Client: My target is a phosphoenolpyruvate--glycerone phosphotransferase from Actinomycetes: MVGLVLVSHSAGLATEAVALVLGIAGRDPPVAAAGGTDDGRLGTSLDLIEAAVRAVDQGDGVVLVPDLGSSVLTCRLVEEPGRVVVADVPFVEGAIAAAVTAGTGASLADVLAAAEEARAFRKL

The starting design is a 67-residue minibinder: SGVERFRRGIAALAREAAEVSPEVAAELRRLAAGDVERFGSVLSDEGMDVLFEFYRDEVNQVIERLR

Modelled complex:
Amino acid sequence: MVGLVLVSHSAGLATEAVALVLGIAGRDPPVAAAGGTDDGRLGTSLDLIEAAVRAVDQGDGVVLVPDLGSSVLTCRLVEEPGRVVVADVPFVEGAIAAAVTAGTGASLADVLAAAEEARAFRKL
Amino acid sequence: SGVERFRRGIAALAREAAEVSPEVAAELRRLAAGDVERFGSVLSDEGMDVLFEFYRDEVNQVIERLR
Repeated sequence: MVGLVLVSHSAGLATEAVALVLGIAGRDPPVAAAGGTDDGRLGTSLDLIEAAVRAVDQGDGVVLVPDLGSSVLTCRLVEEPGRVVVADVPFVEGAIAAAVTAGTGASLADVLAAAEEARAFRKL
Repeated sequence: SGVERFRRGIAALAREAAEVSPEVAAELRRLAAGDVERFGSVLSDEGMDVLFEFYRDEVNQVIERLR
């Protein structure tokens, strides 16, 4: 299955976003959090992102979902076209769409496309 | 203003990043040239400064990894 890494400046936000995503999408897709700095402050950690990618990579690819535009810069360092890709999508809605689609056994390209459809979702 | 400091700061980060990653530098240049005023319409000057600090910390990680 395609793996997901939810990247946030906040460790707590990343952890709870994973819990919410697994609660909605089911536990079939591998989903991990990479939030905060190595010492738990607001920020990101390239080491935590890399570890999360390794933890969810089953050979079918990984989608990184950043919380803010600033999180994208460290995500780019681990990006590998066709294997590890960054989704520029709403954090929660995009992660849910990706996880539901990954749980069906869909390809990396289809999981990413599903996440990108969330850009058009409105809450009102 | 927070928007002016943000734009200047991001442009400076783009120059720093260019020494190690043209891709990161290009992303930062697009941000600095883009519609930063939309951030300023919803964030205080202090909020803009916090957002800039996120970018600075990320760029420092990029530079440290790639230098």

How does it sit?

Consultant: All structures and binding effects here are computed, not measured. The binder's third helix supplies most contacts, from Phe54 beside the target's His9 and Leu68 to Arg65 and Leu66 against its Leu77. From the second helix, Glu27 forms a salt bridge with target Arg76. This design is our first reference for comparison.

Client: The first round puts glutamine in place of Phe54. What happens?

Consultant: The modelled interaction gets weaker. No reliable pose emerges, but a polar amide probably substitutes poorly for a ring lying against target His9 and Leu68.

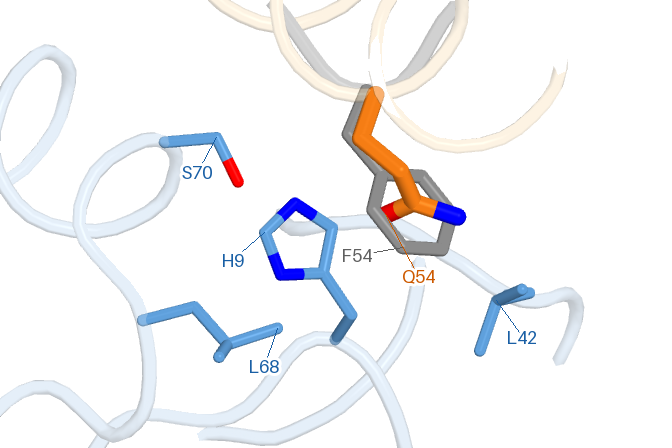
Glutamine (orange) in place of Phe54 (gray), with target His9, Leu42, Leu68 and Ser70 in blue. These views use one predicted model apiece and draw its polar contacts as dashes; only those that persist from model to model count as bonds in the text.

Client: And histidine in place of Phe54, keeping a ring there?

Consultant: It comes out behind in the prediction, with its placement uncertain. A ring alone seems insufficient when it is this polar.

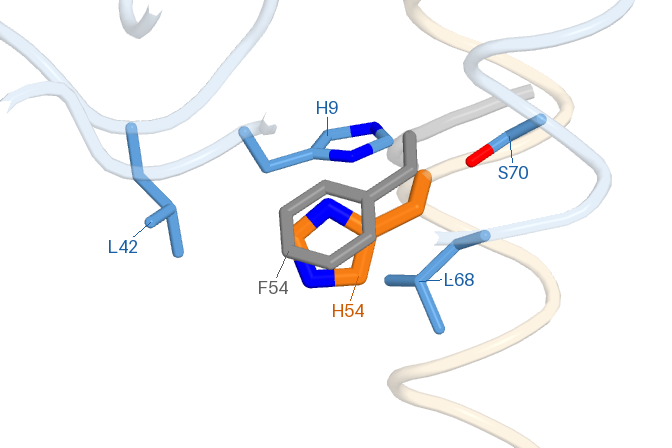
Histidine in place of Phe54, near target His9, Leu42 and Leu68.

Client: What about leucine in place of Phe54?

Consultant: Predicted binding is about the same, so phenylalanine stays. Leucine keeps the target's His9 and trades Leu68 for Leu42, suggesting that hydrophobic bulk matters more than aromaticity.

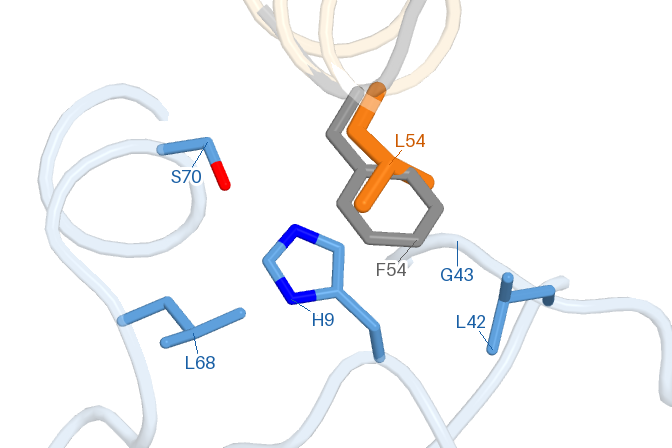
Leucine in place of Phe54, near target His9, Leu42 and Leu68.

Client: Arg65 lies against target Leu46 and Leu77 and pairs with Glu50. How does lysine in its place fare?

Consultant: It comes out level in the prediction and isn't kept. Lysine touches both leucines without the salt bridge, so that bridge may add little.

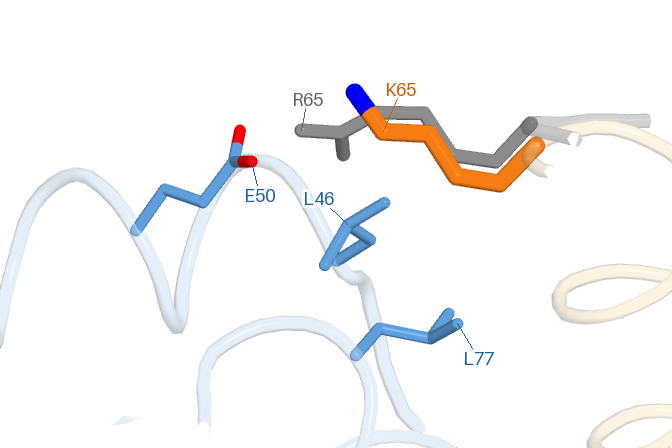
Lysine in place of Arg65, near target Leu46, Glu50 and Leu77.

Client: And glutamine in place of Val62, which touches target Leu73 and Leu77?

Consultant: That is predicted to bind worse, and yields no dependable pose. The leucines presumably prefer a nonpolar neighbor.

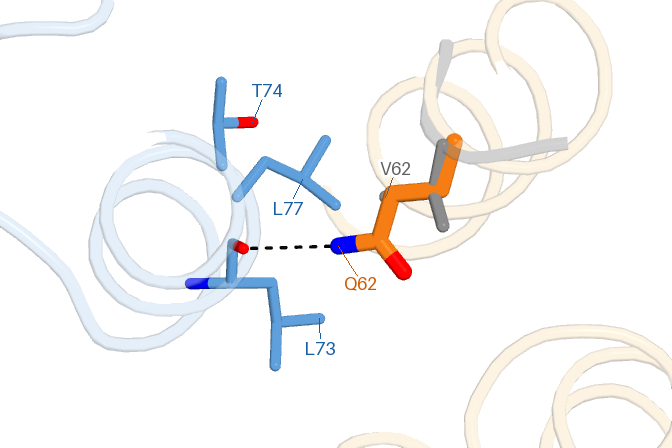
Glutamine in place of Val62, near target Leu73, Thr74 and Leu77.

Client: Glu58, on the third helix, hydrogen-bonds to target Thr44 and Thr74 and touches Ser70, Ser71 and Leu73. What does tyrosine in its place do?

Consultant: It is predicted to stabilize the complex, making this the reference. Tyrosine gives up those bonds and rests on target Leu73, Thr74 and Leu77, while binder Phe54 gains target Leu42. New packing may compensate, though the contacts don't clearly explain the gain.

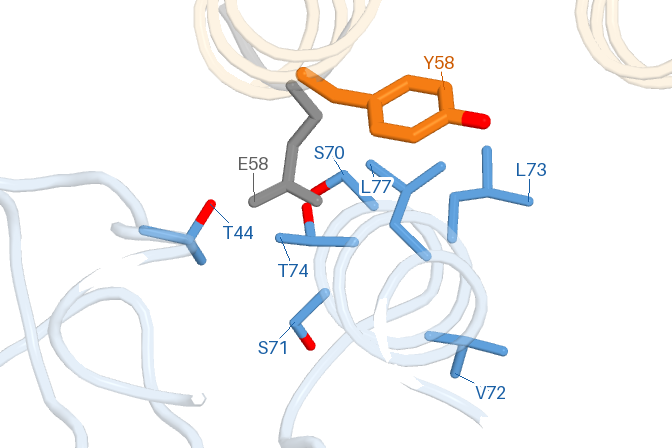
Tyrosine in place of Glu58, near target Thr44, Leu73, Thr74 and Leu77.

Client: Next come isoleucine in place of Ala17, alanine in place of Gly34 and isoleucine in place of Phe54. Only Phe54 has steady target contacts.

Consultant: The design is far less likely to bind, by the model. Without a trustworthy pose, I can't separate lost packing at 54 from disturbance of the first two helices.

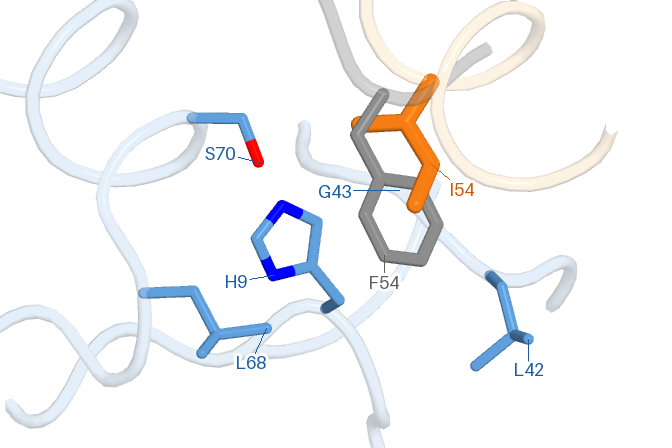
Isoleucine in place of Phe54, near target His9, Leu42 and Leu68.

Client: What about valine in place of Leu28, asparagine in place of Tyr58 and histidine in place of Gln61? Leu28, on the second helix, grazes target Leu73; Tyr58 has the packing you described; Gln61 bonds to the target backbone at Thr44 and Leu46.

Consultant: The modelled interaction gets much stronger, and all three enter the reference. Val28 settles against target Leu73. Asn58 hydrogen-bonds to target His9, Thr44, Thr74 and the Ser70 backbone, while His61 keeps only the Thr44 bond. Binder Leu31 also gains target Gly69 and Val72. The polar network and closer packing may both help, but no single change can be credited.

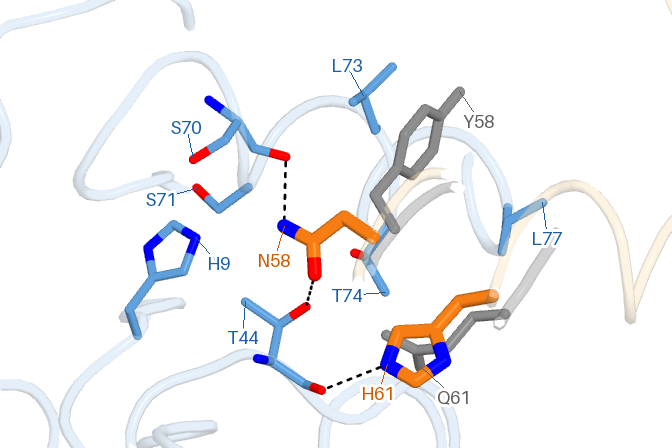
Asparagine in place of Tyr58 and histidine in place of Gln61, near target His9, Thr44, Ser70 and Thr74.

Client: Now methionine in place of Phe54, alanine in place of Val59 and isoleucine in place of Arg65? On the target, Phe54 touches His9, Leu42 and Leu68, Val59 brushes Leu73, and Arg65 has its original partners.

Consultant: Together they are predicted to destabilize the complex. Ala59 still brushes Leu73, but Met54 misses Leu68, Ile65 cannot pair with Glu50, and neighboring hydrogen bonds shift. The cost could be shared.

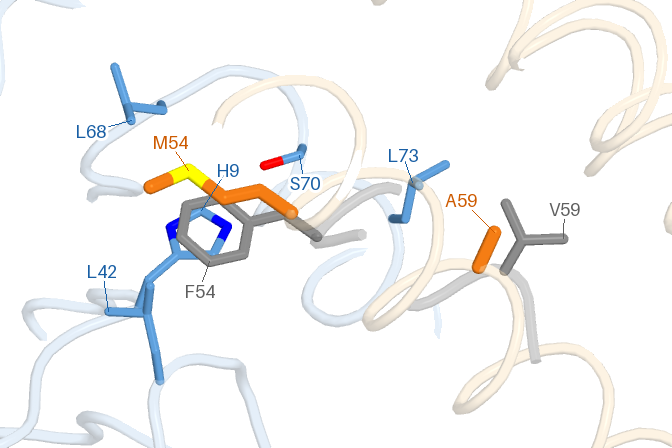
Methionine in place of Phe54 and alanine in place of Val59, near target His9, Leu42, Leu68 and Leu73.

Client: And glutamate in place of Asn58, within that polar network?

Consultant: Predicted binding hardly moves, and asparagine stays. Glutamate also bonds to target His9, Thr44 and Thr74, which may explain the tie. Since it trailed tyrosine earlier, this position's preference probably depends on its surroundings.

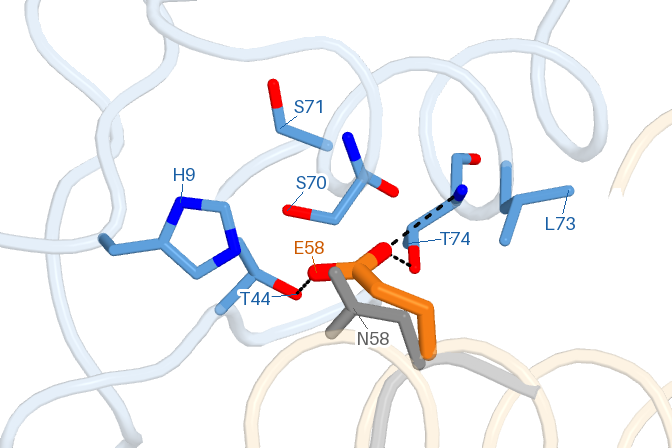
Glutamate in place of Asn58, near target His9, Thr44 and Thr74.

Client: What of glutamine in place of His61, which bonds to the target's Thr44 backbone?

Consultant: This reversal comes out ahead in the prediction and becomes the reference. Glutamine keeps that bond and recovers both packing and a backbone bond with target Leu46. Its flexible amide seems better at spanning the two sites, so the earlier triple change probably gained despite histidine.

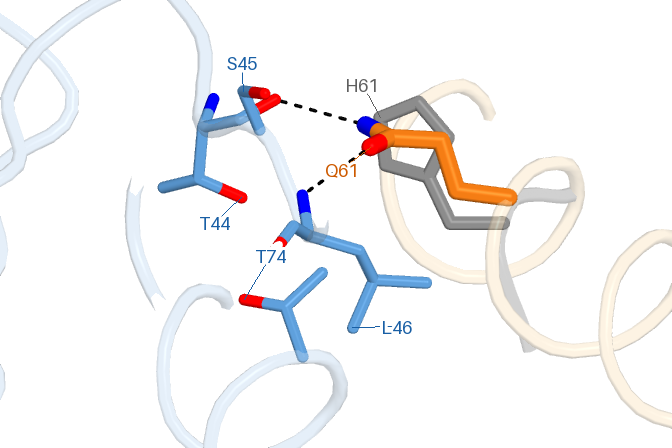
Glutamine in place of His61, near target Thr44, Ser45 and Leu46.

Client: Asn58 now bonds to target His9, Thr44 and Ser70. Suppose leucine takes its place?

Consultant: The design is predicted to bind far worse. Leucine touches target Leu73 and Thr74 but makes none of those bonds, and binder Val28, Phe54 and Tyr55 lose some packing. This arrangement appears to need the polar network, although tyrosine managed without it in an earlier background.

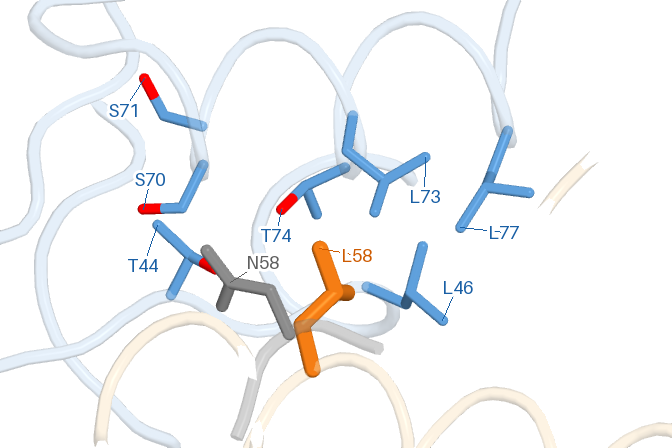
Leucine in place of Asn58, near target Thr44, Ser70, Leu73 and Thr74.

Client: And isoleucine in place of Val28, against target Leu73?

Consultant: The modelled interaction is essentially unchanged, so valine remains. Isoleucine makes the same contact, its extra carbon apparently adding little.

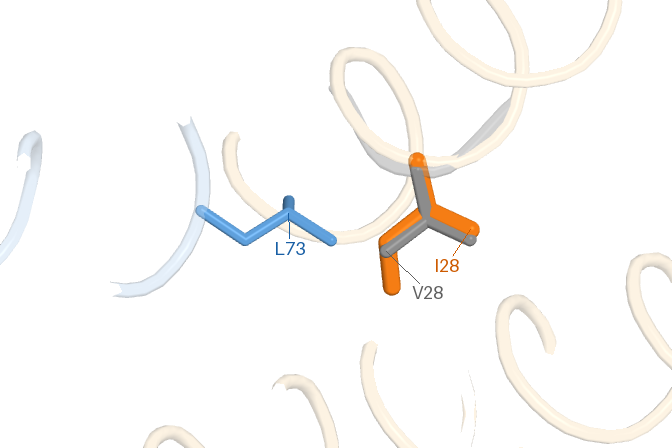
Isoleucine in place of Val28, beside target Leu73.

Client: How about arginine in place of Phe54, at the target's His9, Leu42 and Leu68?

Consultant: It falls far behind in the prediction. Arginine loses Leu68, but so did leucine without penalty, so the likelier problem is charge in a largely hydrophobic patch.

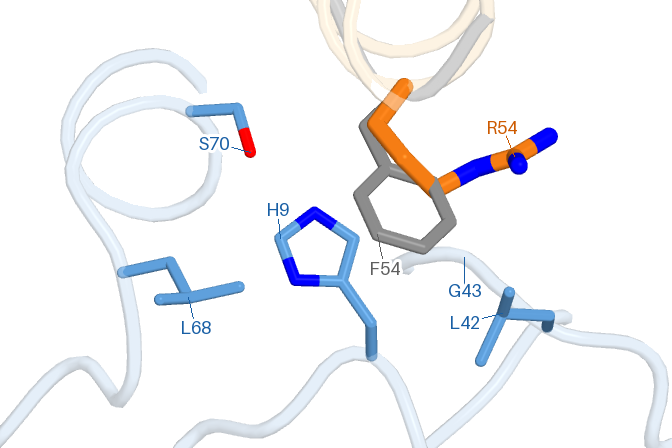
Arginine in place of Phe54, near target His9, Leu42 and Leu68.

Client: Then tyrosine in place of Val28, glycine in place of Phe54 and serine in place of Tyr55? The first two old residues sit as before, and Tyr55 lies on target Ser70 and Leu73.

Consultant: By the model, binding becomes much less likely. Tyr28 retains Leu73 and Ser55 hydrogen-bonds to Ser70, but Gly54 scarcely reaches the target. Removing two aromatic side chains plausibly hollows out the interface, though the changes aren't separated.

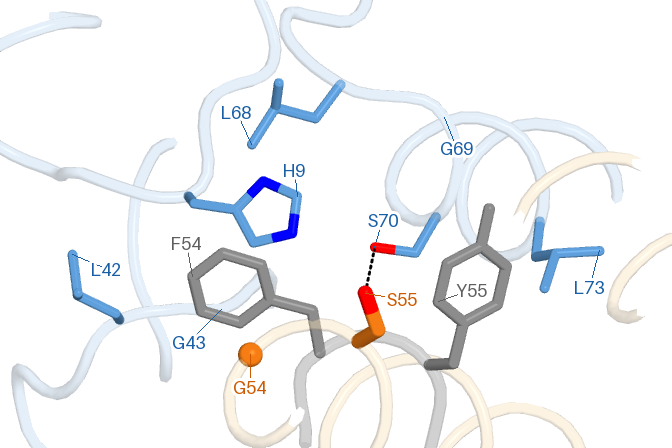
Glycine in place of Phe54 and serine in place of Tyr55, near target His9, Leu42, Ser70 and Leu73.

Client: Arg65 now pairs with target Asp47 and Glu50. What about asparagine in its place?

Consultant: The prediction is about even, and arginine stays. Asparagine loses both salt bridges yet still touches target Leu46 and Leu77, again suggesting the bridges are dispensable.

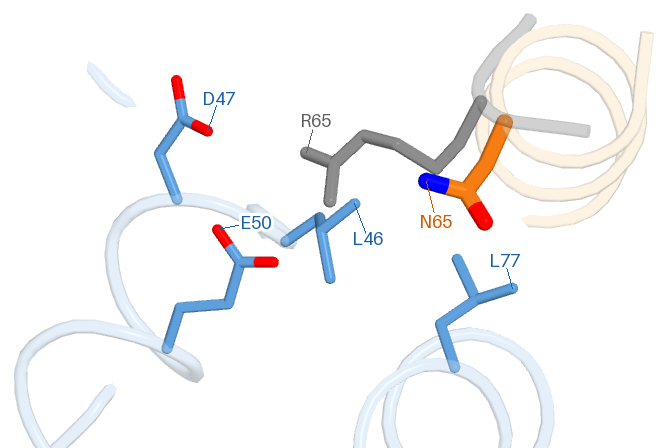
Asparagine in place of Arg65, near target Leu46, Asp47, Glu50 and Leu77.

Client: And isoleucine in place of Leu31, leucine in place of Phe54 and serine in place of Val62? On the target, Leu31 touches Gly69, Val72 and Leu73, Phe54 its usual patch, and Val62 Thr74 and Leu77.

Consultant: The modelled interaction weakens. Ile31 keeps its partners, Leu54 loses Leu68 and Ser62 loses Thr74. Leucine alone was tolerated earlier, so polar serine is a suspect, but an unproven one.

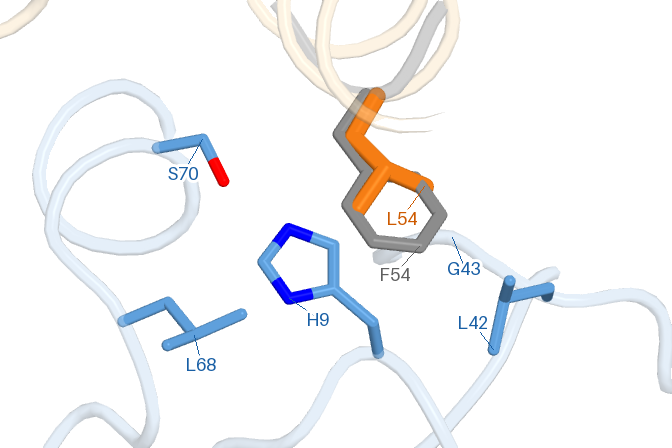
Leucine in place of Phe54, near target His9, Leu42 and Leu68.

Client: Which design is best overall?

Consultant: The reference with Gln61 restored: SGVERFRRGIAALAREAAEVSPEVAAEVRRLAAGDVERFGSVLSDEGMDVLFEFYRDNVNQVIERLR

It carries valine in place of Leu28 and asparagine in place of Glu58, and is predicted to bind far better than the start, with a confidently modelled interface.

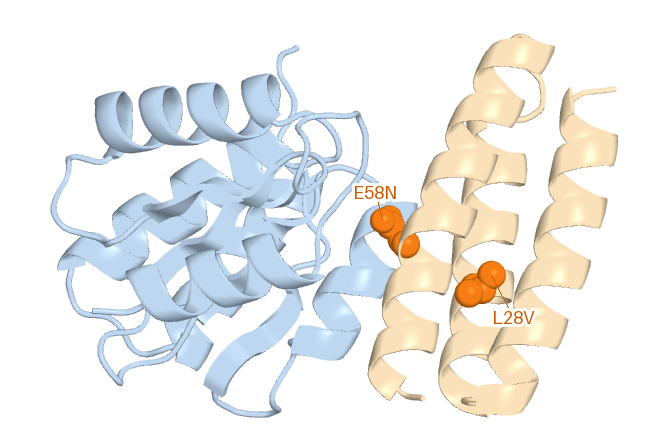
The final complex, target pale blue and binder pale orange, with side chains that differ from the start as orange spheres.

Client: So what does this target want?

Consultant: The predictions favor a polar center flanked by hydrophobic packing. In the final background, that means asparagine or glutamate at binder position 58, bonding to target His9 and Thr44, and glutamine at 61, spanning the target's Thr44 and Leu46 backbone.

Around them, they favor phenylalanine or leucine at 54, valine or isoleucine at 28, and valine at 62. Binder Glu27, Leu31 and Tyr55 cover the target helix around Leu73, though none was changed alone. Position 65 tolerates losing its salt bridges. The predictions argue against polar or charged residues at 54, glutamine at 62, histidine at 61 and leucine at 58.